# Mutations at the interface of a minibinder with S-ribosylhomocysteine lyase

The target is S-ribosylhomocysteine lyase (LuxS) from Enterococcus faecalis. The site spans strands, a neighboring helix and loops near both ends of the chain, where acidic side chains lie among hydrophobic ones.

Target sequence: MARVESFELDHNTVKAPYVRLAGTEQNGDALVEKYDLRFLQPNKDALPTGALHTLEHLLAVNMRDELKGIIDISPMGCRTGFYMIMWDQHSPQEIRDALVNVLNKVINTEVVPAVSAKECGNYKDHSLFAAKEYAKIVLDQGISLDPFERIL

Starting binder, a helical protein of 93 residues: MSEREREFRREFLRKAQRVLRKAGGNQELIARALTRARQLLYYLKKENRKRVIALEKRYNAIKNSGLSEAEKREEFRKLREDMKEVLDSIERE

All structures and binding changes described here come from a predictive model and are not measurements. Each mutant is made from, and compared with, the best design so far, called the template.

## Helix 2 and the target's strands

For the Y42K mutant, predicted affinity holds about steady. Binder Tyr42, on helix 2, lies against target Gln89, His90 and Ser91. Lysine keeps these contacts and adds a salt bridge to target Glu94, but binder Tyr43 loses its hydrogen bond to target Gln93, which may offset the gain. The starting design remains the template.

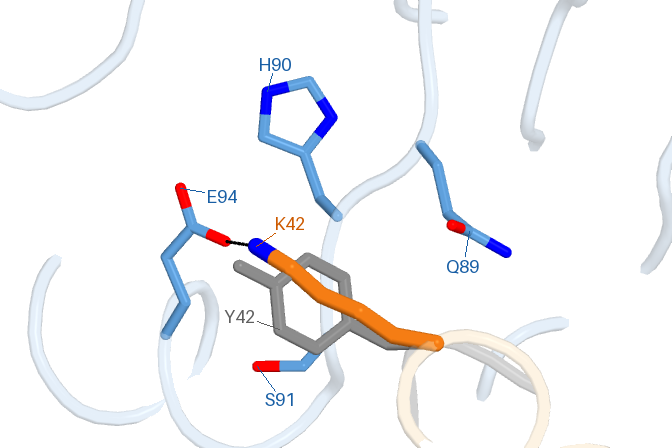
Y42K beside target Gln89, His90, Ser91 and Glu94, with the old side chain gray, the new one orange and target residues blue. In every panel, a dashed line is a polar contact in that particular model; the text goes by what most predictions agree on, which may be fewer bonds.

A31G with L41N has essentially no effect on predicted binding. Binder position 31 makes no stable contact as alanine or glycine. Asn41 keeps the backbone hydrogen bond that leucine makes to target Gln89, while also touching target Leu21 and hydrogen bonding to Glu33. These additions bring no evident benefit, and neither mutation is kept.

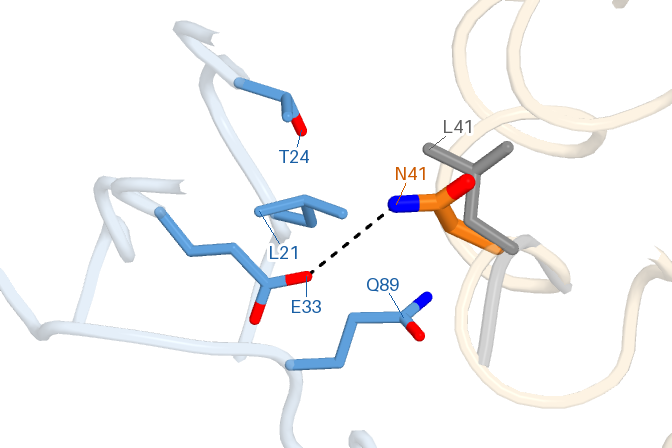
L41N with target Leu21, Thr24, Glu33 and Gln89.

The binder with L41N alone is expected to bind about as avidly as the template. Here Asn41 makes only the backbone bond to target Gln89, which binder Arg49 now also engages. A backbone bond needs no particular side chain, which may explain the tolerance. The template is unchanged.

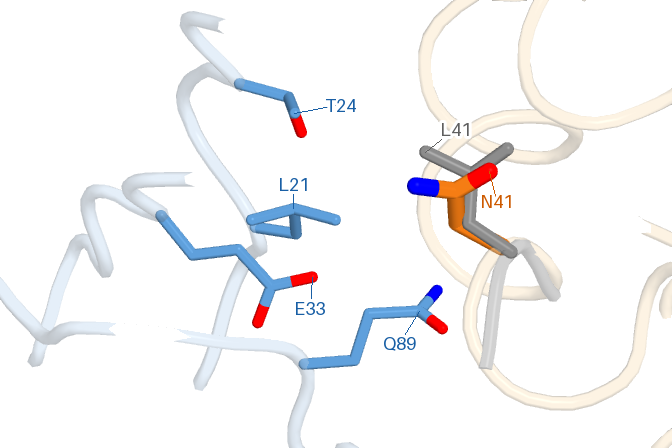
The single mutation L41N near target Leu21, Thr24, Glu33 and Gln89.

By the model's reckoning, the T35F and I53Y mutant is a weaker binder than the template. Binder Phe35 meets the same target residues as threonine: Arg20, Pro147 and Phe148. On helix 3, Tyr53 rests on target Thr24 and Gln26, where isoleucine only grazes Thr24. Binder Arg36 loses its salt bridge to target Glu149, so the added bulk may shift the fit. Both mutations are dropped.

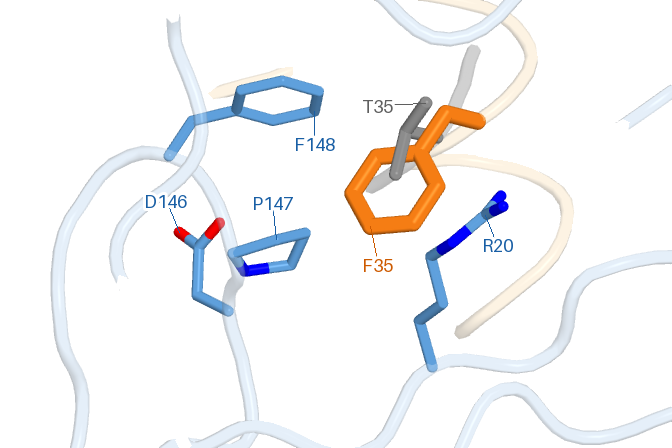
T35F among target Arg20, Asp146, Pro147 and Phe148.

For T35F with Y42Q, the predicted verdict is strongly unfavorable. In the template, these positions touch the target's loops around Phe148 and His90, respectively. The mutant cannot be placed reliably on the target, so no new contacts are available to explain the loss, and it is discarded.

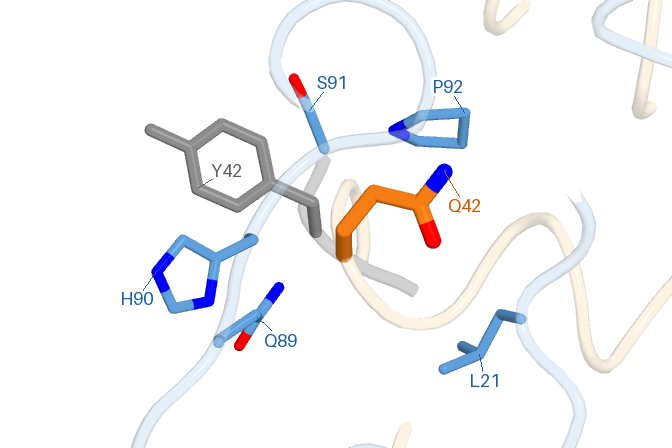
Y42Q with target Leu21, Gln89, His90, Ser91 and Pro92.

With R38W and R49F present, the binder's hold is predicted to loosen. Binder Arg38 hydrogen bonds to the backbone of target Leu21, close to the like charge of target Arg20. Tryptophan gives up that bond and spreads over target Ser6 and Leu21 through Thr24. Binder Phe49 leans on target Gln89, which arginine only brushes. Broader contact evidently does not ensure a better fit, though neither mutation can be blamed separately. The template stands.

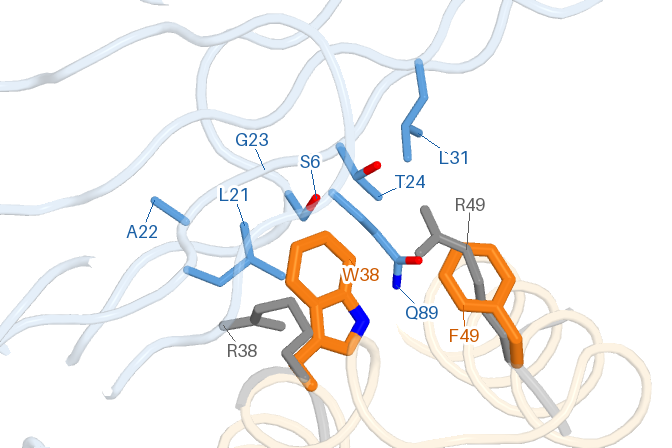
R38W and R49F with target Ser6, Leu21 through Thr24, and Gln89.

For the L41N, Y42K and K50R mutant, computed affinity stays about level. Binder Asn41 hydrogen bonds to target Glu33 and Lys42 pairs with target Glu94, while position 50 has no lasting contact before or after. Binder Arg38 loses its bond to the target backbone but also leaves the vicinity of target Arg20. These changes may cancel, and the set is not adopted.

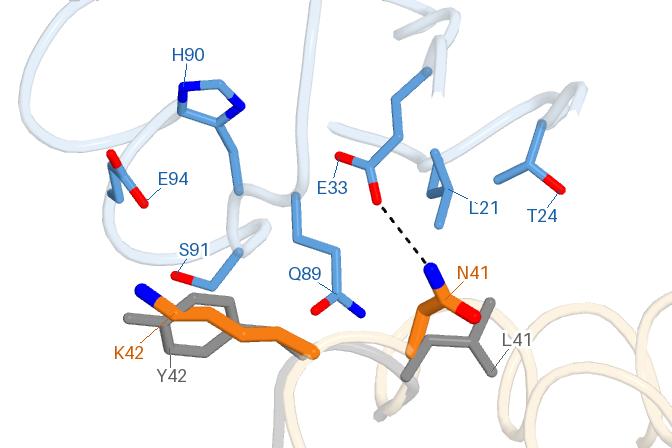
Y42K and L41N with target Leu21, Glu33, His90, Ser91 and Glu94.

Q39E with Y42S greatly weakens predicted binding. Binder Gln39 hydrogen bonds to the backbone of target Val19, Leu21 and Leu145. A charged glutamate side chain cannot donate hydrogen bonds, and serine offers far less packing surface than Tyr42. Either could explain why no dependable complex emerges, and both are rejected.

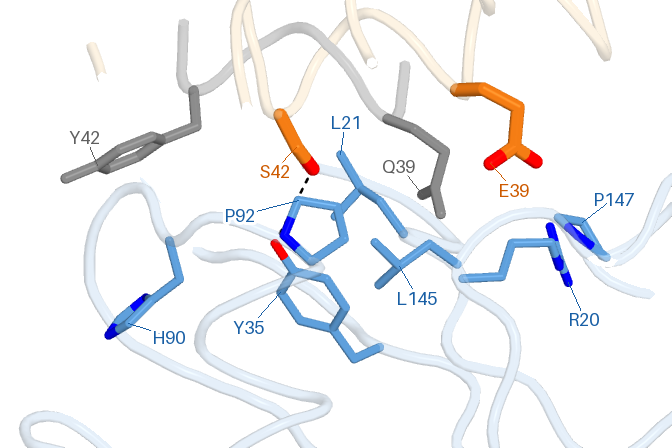
Q39E and Y42S amid target Arg20, Leu21, His90, Pro92 and Leu145.

The binder with Y42Q alone is expected to bind far less avidly than the template. Its placement becomes uncertain, so this mutation suffices for a large loss without T35F. Since tyrosine and lysine are both tolerated, position 42 may need a long side chain with enough nonpolar surface to lie along target Gln89, His90 and Ser91. Tyr42 stays.

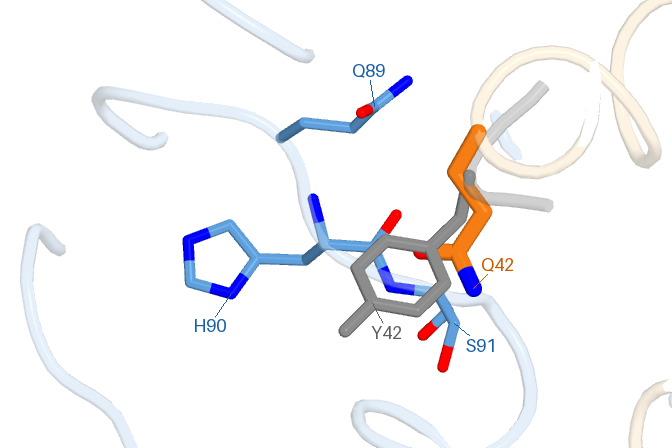
Y42Q beside target Gln89, His90 and Ser91.

By the model's estimate, the E3R, L41N and Y42K mutant is about as good a binder as the template. Binder position 3 makes no stable contact with either charge. Asn41 and Lys42 again reach target Glu33 and Glu94, but binder Phe12 parts from target Leu145 and binder Arg36 from target Glu149, perhaps balancing the gains. The template is retained.

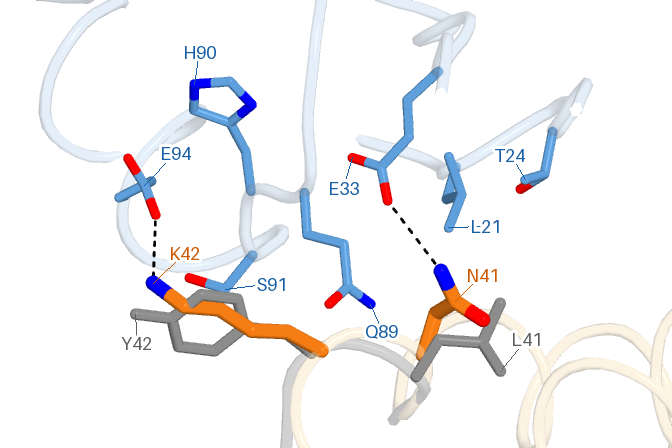
L41N and Y42K near target Leu21, Glu33, Gln89 and Glu94.

## Helices 1 and 2 along the target's C-terminal loop

Turning to Q39I with Y43Q, the computed verdict is sharply unfavorable. Isoleucine cannot make the side-chain hydrogen bonds that tie binder Gln39 to the target backbone. Glutamine removes the ring of binder Tyr43, which touches target Ser91 and hydrogen bonds to Gln93. The model finds no trustworthy arrangement, either loss may be responsible, and the pair is set aside.

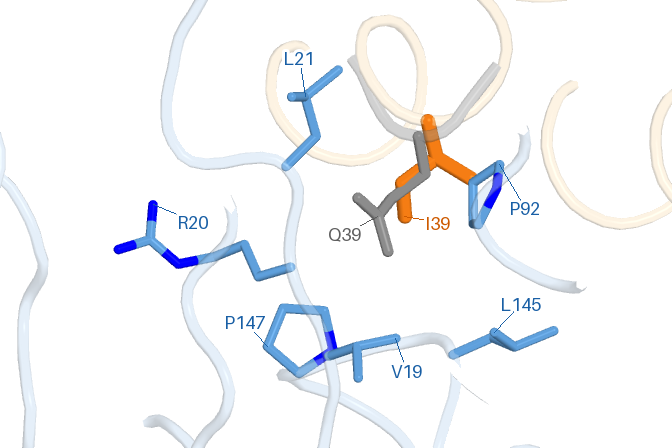
Q39I with target Val19, Arg20, Leu21, Pro92, Leu145 and Pro147.

When R4W, R32Y and R36H are present, the modelled hold loosens greatly. In the template, Arg4 forms a salt bridge with target Asp97, Arg32 lies on target Phe148, and Arg36 pairs with target Asp146 and Glu149. Removing so much positive charge opposite an acidic surface is a plausible cause, but the mutant's position is too uncertain to confirm it. None is carried forward.

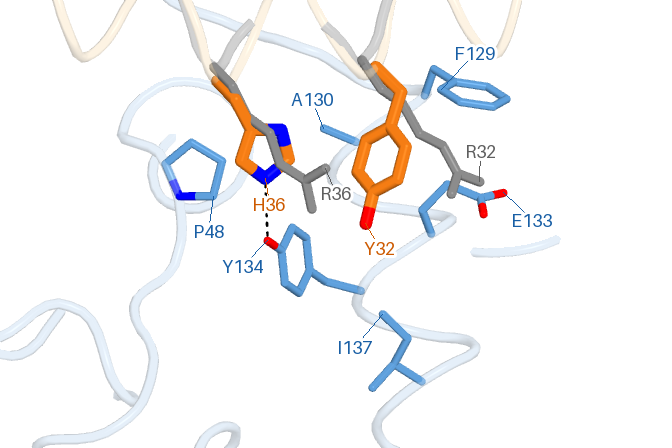
R32Y and R36H, with the old binder laid onto the new pose, near target Pro48, Phe129, Glu133 and Tyr134.

For the F12Y, Y42N and R49Q mutant, predicted affinity declines steeply. Binder Phe12 sits against target Leu145, Asp146 and Ile151, whereas Arg49 scarcely reaches target Gln89. The mutant yields no reliable contacts. Asn42 is a suspect, given the result with the similar glutamine, but its effect is not isolated. The template stays.

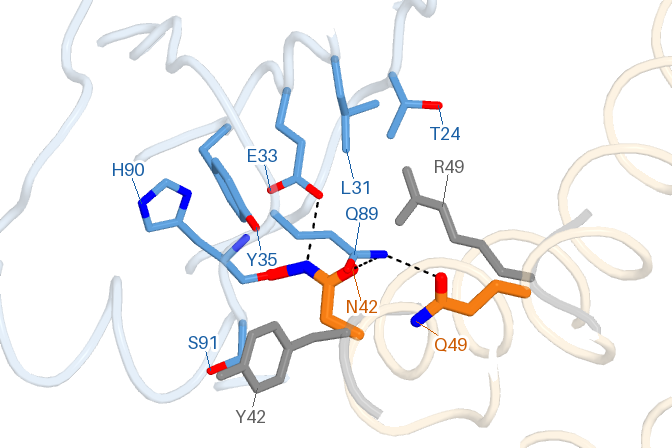
Y42N and R49Q with target Thr24, Glu33, Gln89, His90 and Ser91.

Together, R36Y, L41N and E56Q slightly improve predicted binding. Binder Tyr36 trades arginine's salt bridges for a hydrogen bond to target Asp146 and packing against Asp146 and Phe148, a reasonable match for a loop that is both acidic and aromatic. Binder Gln56 hydrogen bonds to target Glu8, where the like-charged Glu56 makes no stable contact, and Asn41 keeps its backbone bond to target Gln89. L41N is neutral alone, so the other mutations may supply the gain. This mutant becomes the template.

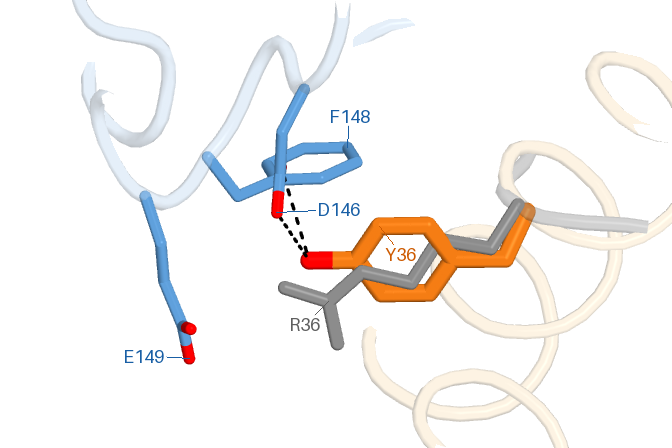
R36Y against target Asp146, Phe148 and Glu149.

## Hydrophobic patches and their charged neighbors

The binder with R38L is predicted to bind more avidly than the template. Leu38 gives up arginine's hydrogen bond to the backbone of target Leu21, but still touches that residue and adds target Phe7. It also removes a positive charge near target Arg20. Tryptophan removes that charge too, yet fares worse alongside R49F, so a compact hydrophobic side chain may be what suits this spot. R38L joins the template.

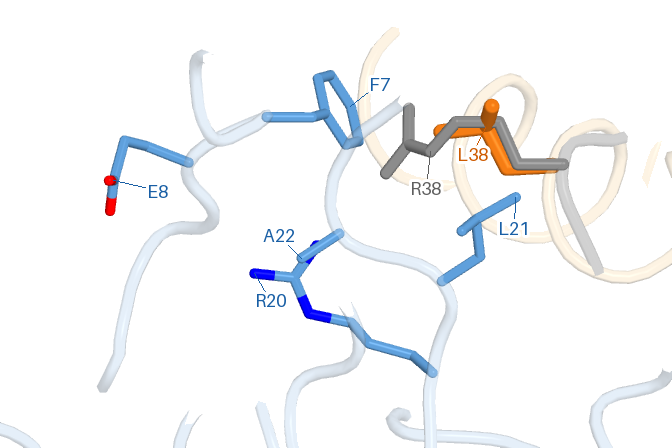
R38L with target Phe7, Glu8, Arg20, Leu21 and Ala22.

By the model's reckoning, the Y42K and K50R mutant is a slightly stronger binder than the template. Binder Lys42 preserves tyrosine's contacts with target Gln89, His90 and Ser91 and adds the salt bridge to Glu94, while position 50 again has no steady partner. The salt bridge is a plausible source of the gain, though Y42K is neutral in the starting design, so any benefit may depend on the surrounding mutations. Both enter the template.

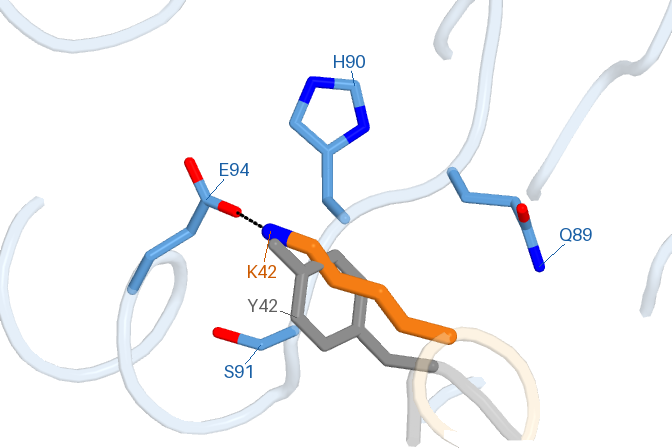
Y42K alongside target Gln89, His90, Ser91 and Glu94.

For F12K, the predicted verdict is strongly unfavorable. On helix 1, the Phe12 ring covers target Leu145, Asp146 and Ile151. Lysine replaces it with a flexible, charged chain, and the binder no longer settles convincingly on the target. This largely hydrophobic patch appears to need a nonpolar partner, and Phe12 is kept.

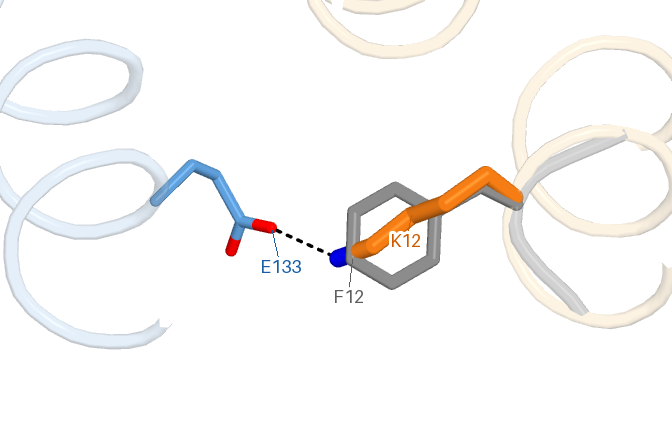
F12K, with the old binder laid onto the new pose, near target Glu133.

## The interface as a whole

The best design carries R36Y, R38L, L41N, Y42K, K50R and E56Q. It is predicted to bind far better than the starting design, and its interface is modelled with confidence.

Final sequence: MSEREREFRREFLRKAQRVLRKAGGNQELIARALTYALQLNKYLKKENRRRVIALQKRYNAIKNSGLSEAEKREEFRKLREDMKEVLDSIERE

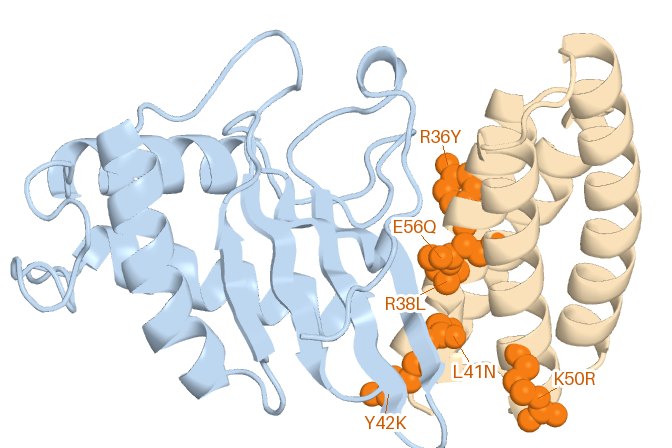
The final complex, with the target pale blue, the binder pale orange and the side chains that differ from the start as orange spheres.

The predictions favor a binder that lays helix 2 across the site, supported by helix 1. On helix 1, Phe8 and Phe12 cover the patch around target Leu145, flanked by Arg4 and Lys15, which pair with acidic target residues. On helix 2, the clearest preferences are a compact hydrophobic residue at position 38, against target Leu21, and lysine or tyrosine at position 42, along target Gln89 through Ser91. Evidence from combined mutations also supports glutamine at 39 to hydrogen bond with the target backbone, tyrosine at 36 and 43 to reach target Asp146 and Gln93, and a neutral residue at 56 on helix 3. Position 41 accepts leucine or asparagine.

The predictions most clearly disfavor lysine at binder position 12 and glutamine at 42. With less certainty, because these mutations come in groups, they also argue against short polar residues at 42, replacing Gln39, placing bulky aromatics at 35 or 38, and removing the arginines at 4, 32 and 36 together.